Designing a minibinder for a Haloprofundus nucleoside deaminase

An arginine, long and positively charged, sits on a target loop next to an isoleucine at this site on a nucleoside deaminase from Haloprofundus. Nearby helices contribute leucine, tyrosine, methionine and a pair of glycines. The binder, 71 residues long, meets this surface with its opening loop and its first and third helices. Every structure and every effect on binding here is computed, not measured.

Target: MSSPNFDDFDHESHIREAFALAREAAGRGDRPFGSVLVRDDDIVEADSNRVVTENDIRRHPELHLAYRACREYDSAERAEMVMYTSTEPCPMCAGGMTSAGFGRVVYSVGGDEISEFTGSGPSVRSAEILDGTTSVVGPVLNDEGREIHREFDW

Starting binder: NYKDLDPDDPEDQAMLGYGFKAMGEFFKLYADELKGMSEDEQVELMLEKYGDQFSEPAIRFVVDFYNMIYQ

Predicted structure:
């Protein structure tokens, strides 16, 4: 197996899948967040937000995928993964992701943009929490990601 | 209990993020000893070490997460 070069992955395709998951969440009555885990340019795990419909704060997709990855993959496999996510992980999710050790997370809508839609936002960015563990890259397809939040009735 | 945490509250979010970071280093360093403890014993130990920095609901959330991923 060759070492993956994360820069060669189809970032826009994977981010658009995260958008589709975010819209699925909104259609159920959850907030519009979606995430995928990608290894060797293939989606291997996916999740959409279920916090409201499952009444469980652990069901942010980033935190849930960090949990699943720790259970189902070893540390070397997880280091070869990139998370693509519609919105930058909040500090809670970034904290849990430190256990997973993903190689990179790529987001569309930054945490610094969320207060525009929700009225409040994180006091710390995911890169500070993930420093030394997971590289944080974004924004990707920012205008498309922001449209999801504009469509949602916050 | 961690069910009182608000995932949209910036203070709870930050506390959980830093809590994971701090306690994750401890879980990594002392994994064998911690596996011999019950979850309640782990929470008591973490409250002794980190209770002046993190709330009990936040500590329990993090301990529960580590137990779920390490079994």
């Amino acid at each position: 197996m060759s070492s993956p070069n994360f820069d060669d992955f189809d970032h826009e395709s994977h981010i658009r899948e995260a958008f589709a998951l975010a819209r699925e969440a909104a259609g159920r009555g959850d907030r519009p967040f979606g995430s995928v885990l990608v290894r060797d340019d293939d989606i291997v795990e996916a999740d959409s937000n279920r916090v409201v419909t499952e009444n469980d704060i652990r069901r942010h997709p980033e935190l849930h995928l960090a949990y699943r990855a720790c259970r189902e993959y070893d540390s070397a496999e997880r280091a070869e993964m990139v998370m693509y996510t519609s919105t930058e992980p909040c500090p809670m999710c970034a904290g849990g992701m430190t256990s997973a050790g993903f190689g990179r997370v790529v987001y569309s809508v930054g945490g610094d943009e969320i207060s525009e839609f929700t009225g409040s936002g994180p006091s710390v960015r995911s890169a500070e929490i993930l420093d030394g563990t997971t590289s944080v890259v974004g924004p990707v397809l920012n205008d498309e990601g922001r449209e999801i939040h504009r469509e949602f009735d916050w | 209990n961690y069910k009182d945490l608000d995932p949209d509250d910036p203070e709870d979010q930050a506390m959980l993020g830093y809590g994971f970071k701090a306690m994750g280093e401890f879980f990594k360093l002392y994994a064998d000893e911690l596996k011999g403890m019950s979850e309640d014993e782990q929470v008591e130990l973490m409250l002794e070490k980190y209770g002046d920095q993190f709330s009990e609901p936040a500590i329990r959330f993090v301990v529960d997460f580590y137990n779920m991923i390490y079994q």

All swaps are in the binder. Each step is compared with the current lead, initially the starting design.

Step 1. Binder P7 rests on target I57 and H60, L16 on target M92, and F61 on target I57, R58, L63 and M92. Would P7F/L16V/F61L bind less well than the current lead? Prediction: no, about as well, and the lead stays. F7 meets target I57 and M92, V16 keeps M92, and L61 keeps only I57 and R58. These hydrophobic replacements seem tolerated, though gains may mask losses.

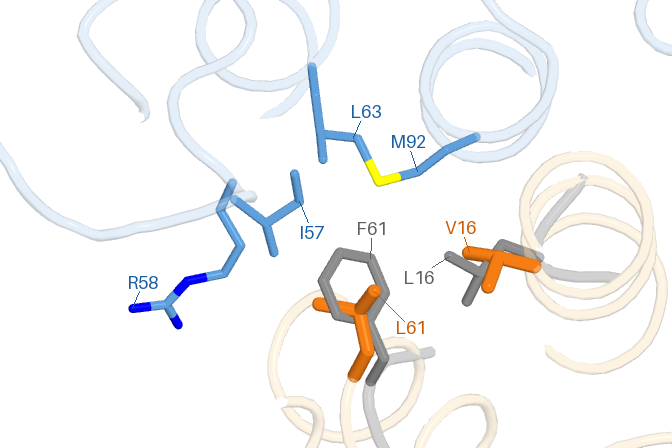
F61L and L16V near target I57, R58, L63 and M92, with old side chains gray, new ones orange and target residues blue. Here and below, any dashes link polar atoms that lie close in one sampled model; a bond that most other predictions lack is treated as absent in the text.

Step 2. Binder Q13 touches target P91, A14 grazes that region, and Y18 lies against target V124 and I129 while hydrogen-bonding to E128. Is binding enhanced by Q13F/A14R/Y18K? Prediction: no, diminished. F13 spreads over target I57, C90, P91 and M92, R14 reaches V124, and K18 forms a salt bridge with E128. That charge pair may not repay the loss of the tyrosine's hydrophobic cover.

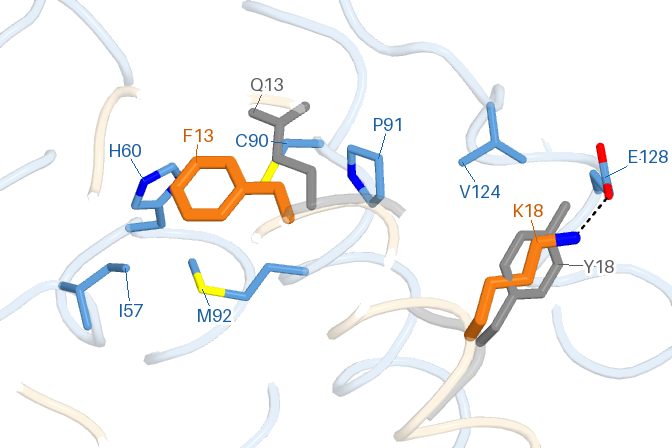
Q13F and Y18K with target I57, P91, M92, V124 and E128.

Step 3. Binder Q13 contacts target P91, and Y66 leans on and hydrogen-bonds to target S99. With Q13L/Y66P, is binding tightened or loosened? Prediction: greatly loosened, by the look of it. L13 lies on target M92, with a hydrogen bond between their backbones, but P66 leaves S99. Proline lacks the amide hydrogen a helix needs, so it may also distort binder helix 3.

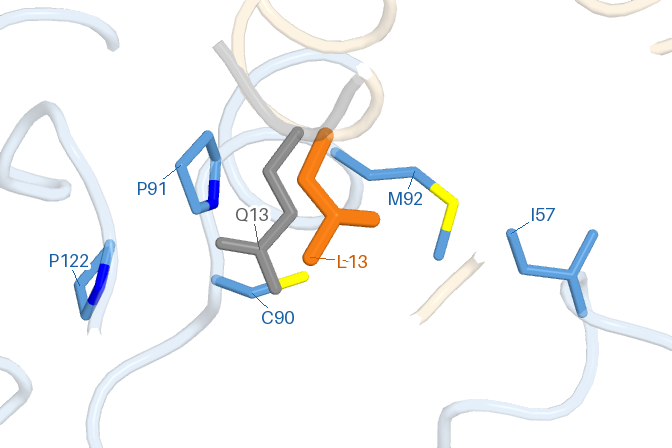
Q13L with target I57, C90, P91 and M92.

Step 4. Binder D8 forms a salt bridge with target R31, F65 sits against target L63, Y67 and G96, and Q71 skims target R71. Does D8Y/F65L/Q71D make this a weaker binder? Prediction: yes, much weaker. Y8 rests on target R31 and H60, L65 retains only Y67, and D71 makes no lasting contact. The lost charge pair and the smaller side chain at 65 are both plausible causes.

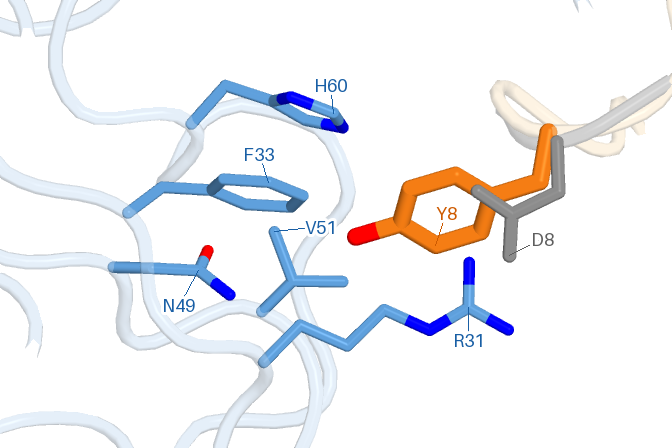
D8Y with target R31, F33, V51 and H60.

Step 5. Binder Q13 adjoins target P91, while F61 and F65 flank target L63 in a largely hydrophobic patch. Is the interaction likely to be reinforced by Q13R/F61Y/F65N? Prediction: no, likely severely undermined. The variant cannot be placed reliably, so its contacts are unknown. All three swaps add polarity, which probably suits this greasy surface poorly.

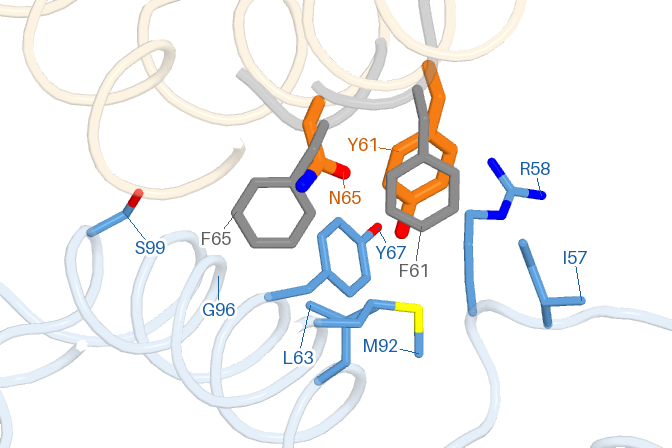
F61Y and F65N, laid onto the earlier design's pose, with target I57, R58, L63, Y67 and M92.

Step 6. Binder Y2 hydrogen-bonds to target R58, Q13 touches target P91, and A31 is clear of the target. Does Y2F/Q13M/A31R push affinity up or down? Prediction: up, and this becomes the current lead. F2 lies against target I57 and R58, M13 covers target P91 and M92, and the binder's new R31 makes no contact. Added hydrophobic contact is a likely reason. Phenylalanine and leucine at 13 appeared in poorer variants, so methionine's flexibility may matter, but no swap is isolated.

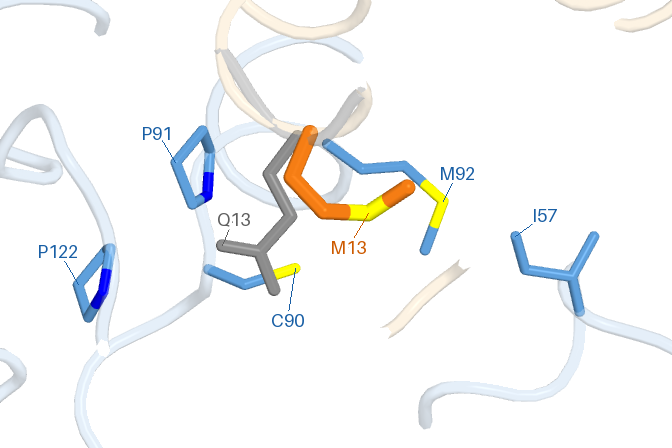
Q13M with target I57, C90, P91 and M92.

Step 7. Binder D64 pairs with the charge of target R58, and M68 rests on target Y67. Would D64R/M68E bind less well than the current lead? Prediction: yes, less well. R64 loses contact, while E68 takes over the salt bridge to target R58 and hydrogen-bonds through its backbone to target R71. Moving the bridge may not offset a positive charge near R58 and the lost cover on Y67.

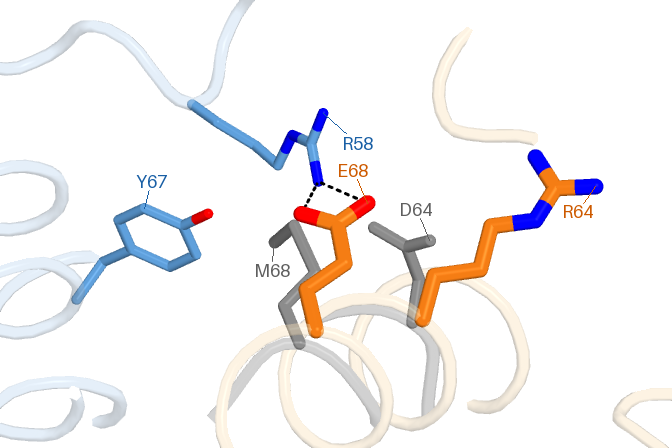
D64R and M68E with target R58 and Y67.

Step 8. Binder P10 and A14 brush the target loop around S123, and I69 sits against target Y67 and C70. Is binding enhanced by P10M/A14E/I69P? Prediction: no, diminished. M10 meets target G121 and P122, and E14 touches P91 and V124 and hydrogen-bonds to S123, but P69 only grazes target R71. Losing the isoleucine and putting proline in a helix probably outweigh the gains.

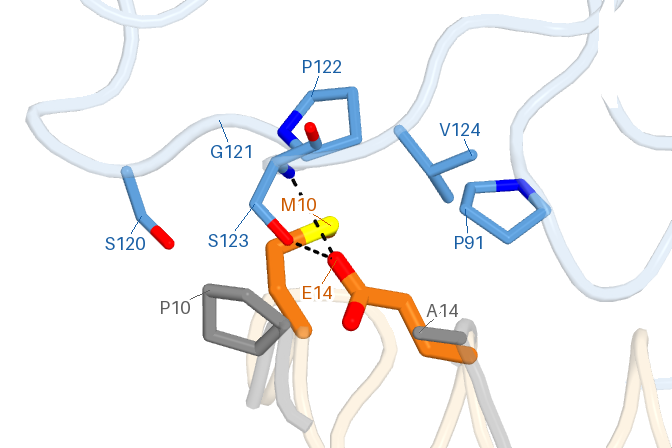
P10M and A14E with target P91, G121, P122, S123 and V124.

Step 9. Binder P10 skims target S120, G121 and S123, and F20 covers target G95 and G96. With P10V/F20S, is binding tightened or loosened? Prediction: loosened, it appears. V10 touches target S123, and S20 reaches only G95. Glycines leave room for a partner's side chain, and serine is probably too small to fill it.

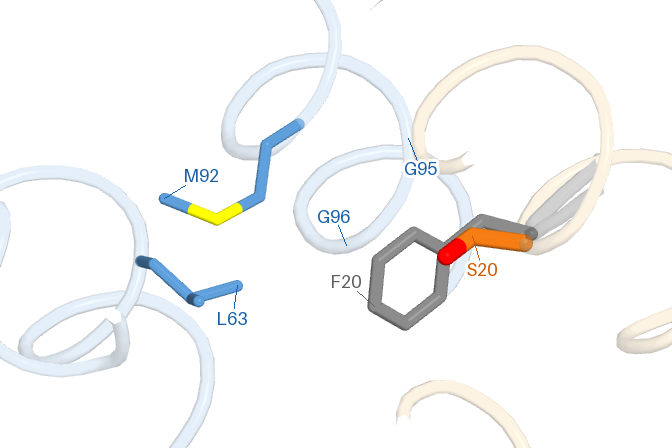
F20S with target L63, M92, G95 and G96.

Step 10. Binder P10 lies at the interface's edge, while F61 is among target I57, R58, L63 and M92. Does P10T/F61K make this a weaker binder? Prediction: yes, far weaker. T10 contacts target G121 and P122, but K61 gives up the ring's contacts and brings a positive charge close to target R58. Repulsion and lost hydrophobic contact are the likely costs.

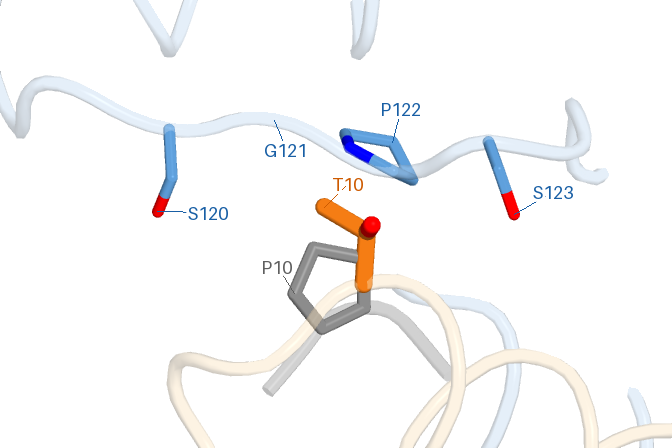
P10T with target S120, G121, P122 and S123.

Step 11. Binder F20 lies over target G95 and G96, and F65 against target L63, Y67 and G96. Is the interaction likely to be reinforced by F20M/F65W? Prediction: yes, likely reinforced, and this becomes the current lead. M20 keeps both glycines and adds target M92. W65 keeps the old contacts, extends to target A66 and S99, and hydrogen-bonds to S99. Tryptophan's larger ring system and NH group appear to suit this spot, though the two swaps share the credit.

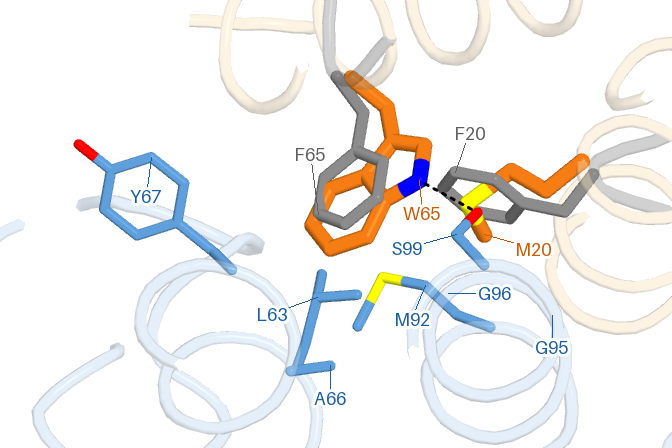
F20M and F65W with target L63, A66, Y67, M92, G95, G96 and S99.

Step 12. Binder D64 holds the salt bridge to target R58, and W65 spans the target from L63 to S99. Does D64E/W65S push affinity up or down? Prediction: sharply down. E64 preserves the bridge, and S65 hydrogen-bonds to target R58 and Y67 but abandons L63, A66, G96 and S99. Polar bonds apparently cannot replace the tryptophan's bulk.

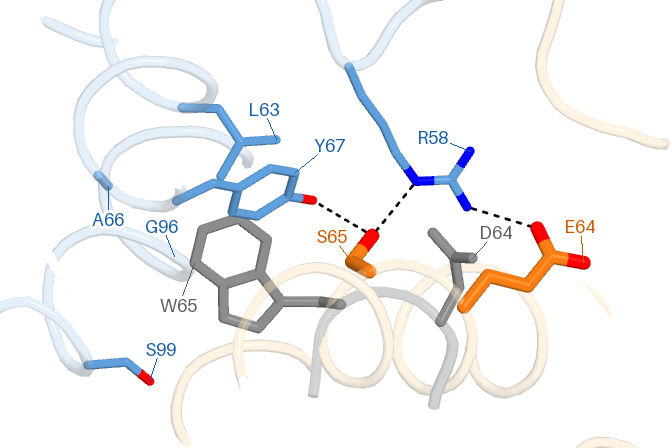
D64E and W65S with target R58, L63, Y67, G96 and S99.

Step 13. Again binder D64 pairs with target R58, and W65 sits between target L63, Y67 and S99. Would D64N/W65L bind less well than the current lead? Prediction: yes, much less well. N64 hydrogen-bonds to target R58, while L65 hardly reaches L63. As in step 4, leucine seems too small here, although the lost charge could contribute.

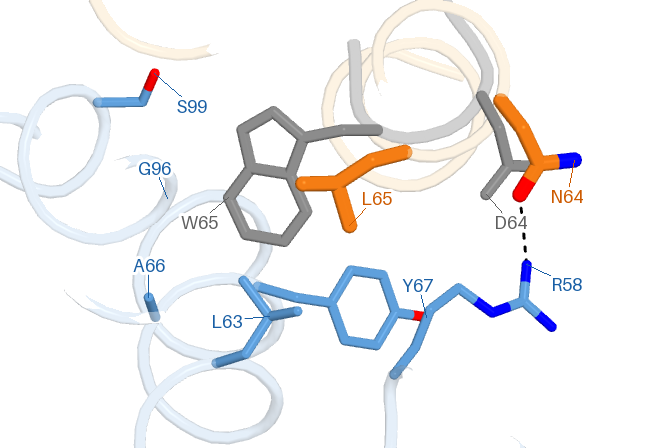
D64N and W65L with target R58, L63, Y67, G96 and S99.

Step 14. Binder M13 and M20 both touch target M92, and Q71 grazes target R71. Is binding enhanced by M13Q/M20F/Q71N? Prediction: no, diminished. Q13 returns to target P91, F20 covers only G95 and G96, and N71 stays peripheral. Both reversions give up target M92, and W65 no longer rests against S99. This suggests that at least one methionine contributes, even with the tryptophan present.

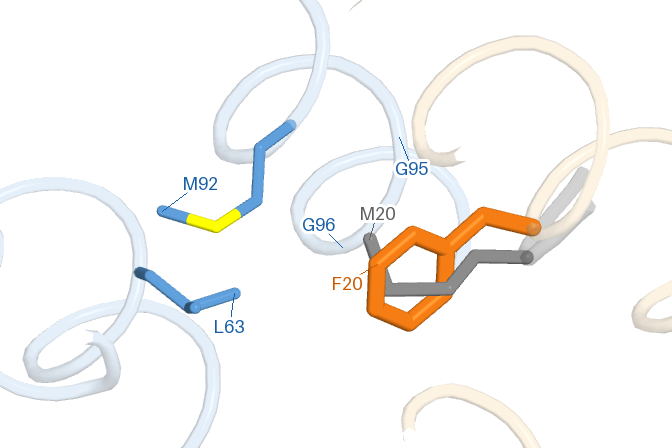
M20F with target L63, M92, G95 and G96.

Step 15. In the current lead, binder P7 touches target I57, while L5 and G19 make no lasting contact. With L5I/P7E/G19A, is binding tightened or loosened? Prediction: seemingly neither, so the lead stays. I5 meets target I57, E7 adds a salt bridge to target R31 and a hydrogen bond to H60, and A19 remains apart. Binder Y18 and M20 lose target I129 and M92 respectively, perhaps cancelling the gains.

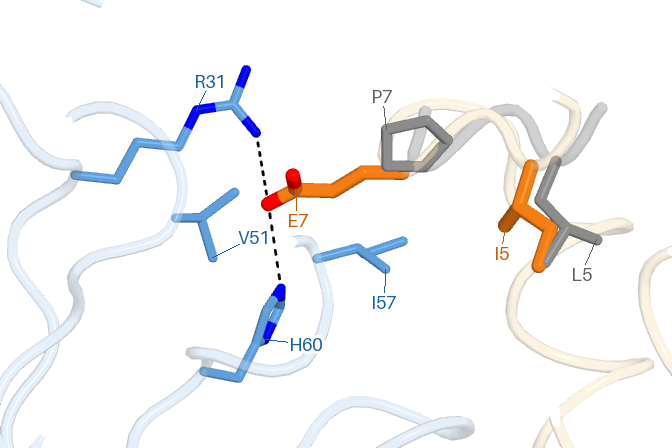
L5I and P7E with target R31, V51, I57 and H60.

Step 16. Binder E11 skims target S123, F61 rests on target R58 and M92, and M68 on target R58 and Y67. Does E11Y/F61R/M68R make this a weaker binder? Prediction: yes, far weaker, and it docks differently. Y11 now lies on target R58, L63 and Y67, R61 loses contact, and R68 pairs with target D131. Two arginines near target R58 probably disfavor the original arrangement.

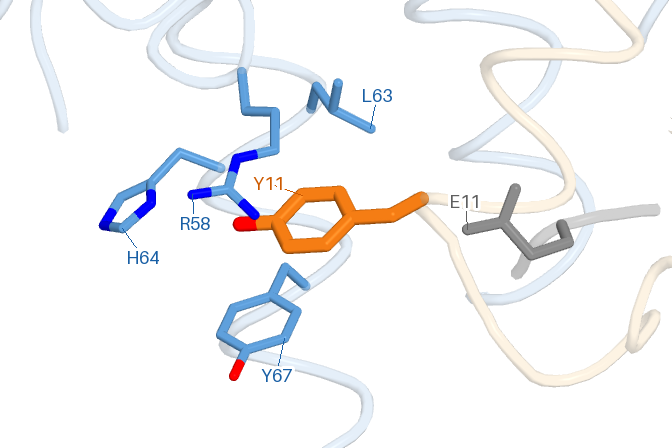
E11Y, with the old binder laid onto the new pose, beside target R58, L63, H64 and Y67.

Step 17. Binder P10 now touches target P122 and S123, and D64 bridges to target R58. Is the interaction likely to be reinforced by P10K/D64N? Prediction: no, likely left as is, and the lead stays. K10 touches target S123, and N64 hydrogen-bonds to R58. The charge at 64 thus seems dispensable, which points to W65L as the main cost in step 13.

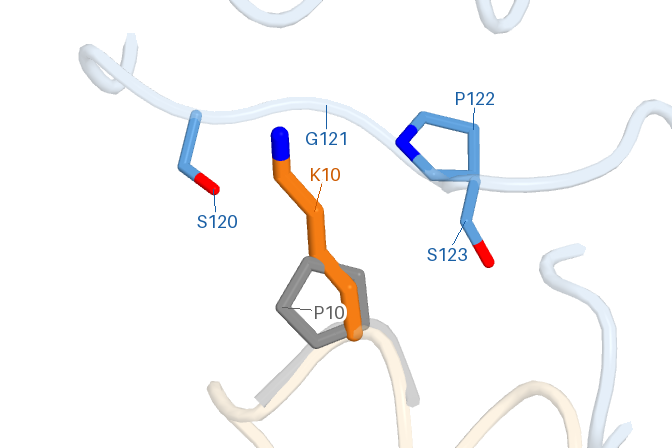
P10K with target S120, G121, P122 and S123.

The best design is that of step 11, carrying Y2F/Q13M/F20M/A31R/F65W. It is predicted to bind better than the start, with a confidently modelled interface.

Final binder: NFKDLDPDDPEDMAMLGYGMKAMGEFFKLYRDELKGMSEDEQVELMLEKYGDQFSEPAIRFVVDWYNMIYQ

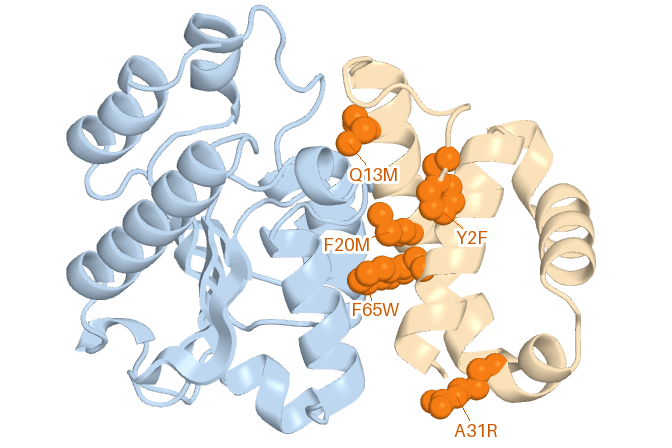
The final complex, with the target pale blue, the binder pale orange and side chains that differ from the start as orange spheres.

For this target, the predictions favor a hydrophobic core with polar partners at its rim. Binder position 65 wants a large aromatic, best of all tryptophan, against target L63, A66, Y67, G96 and S99. Position 61 wants a hydrophobic side chain, phenylalanine or possibly leucine, beside target R58. Methionines at 13 and 20 suit target M92 and the neighboring glycines. Binder F2, Y18, M68 and I69 extend the hydrophobic cover, and D8 pairs with target R31. At 64, aspartate or asparagine can engage target R58, while positions 7 and 10 appear more tolerant. Since the swaps came in groups, these preferences are inferences. The predictions disfavor positive charges near target R58, smaller side chains at 65, serine at 20 and proline in binder helix 3.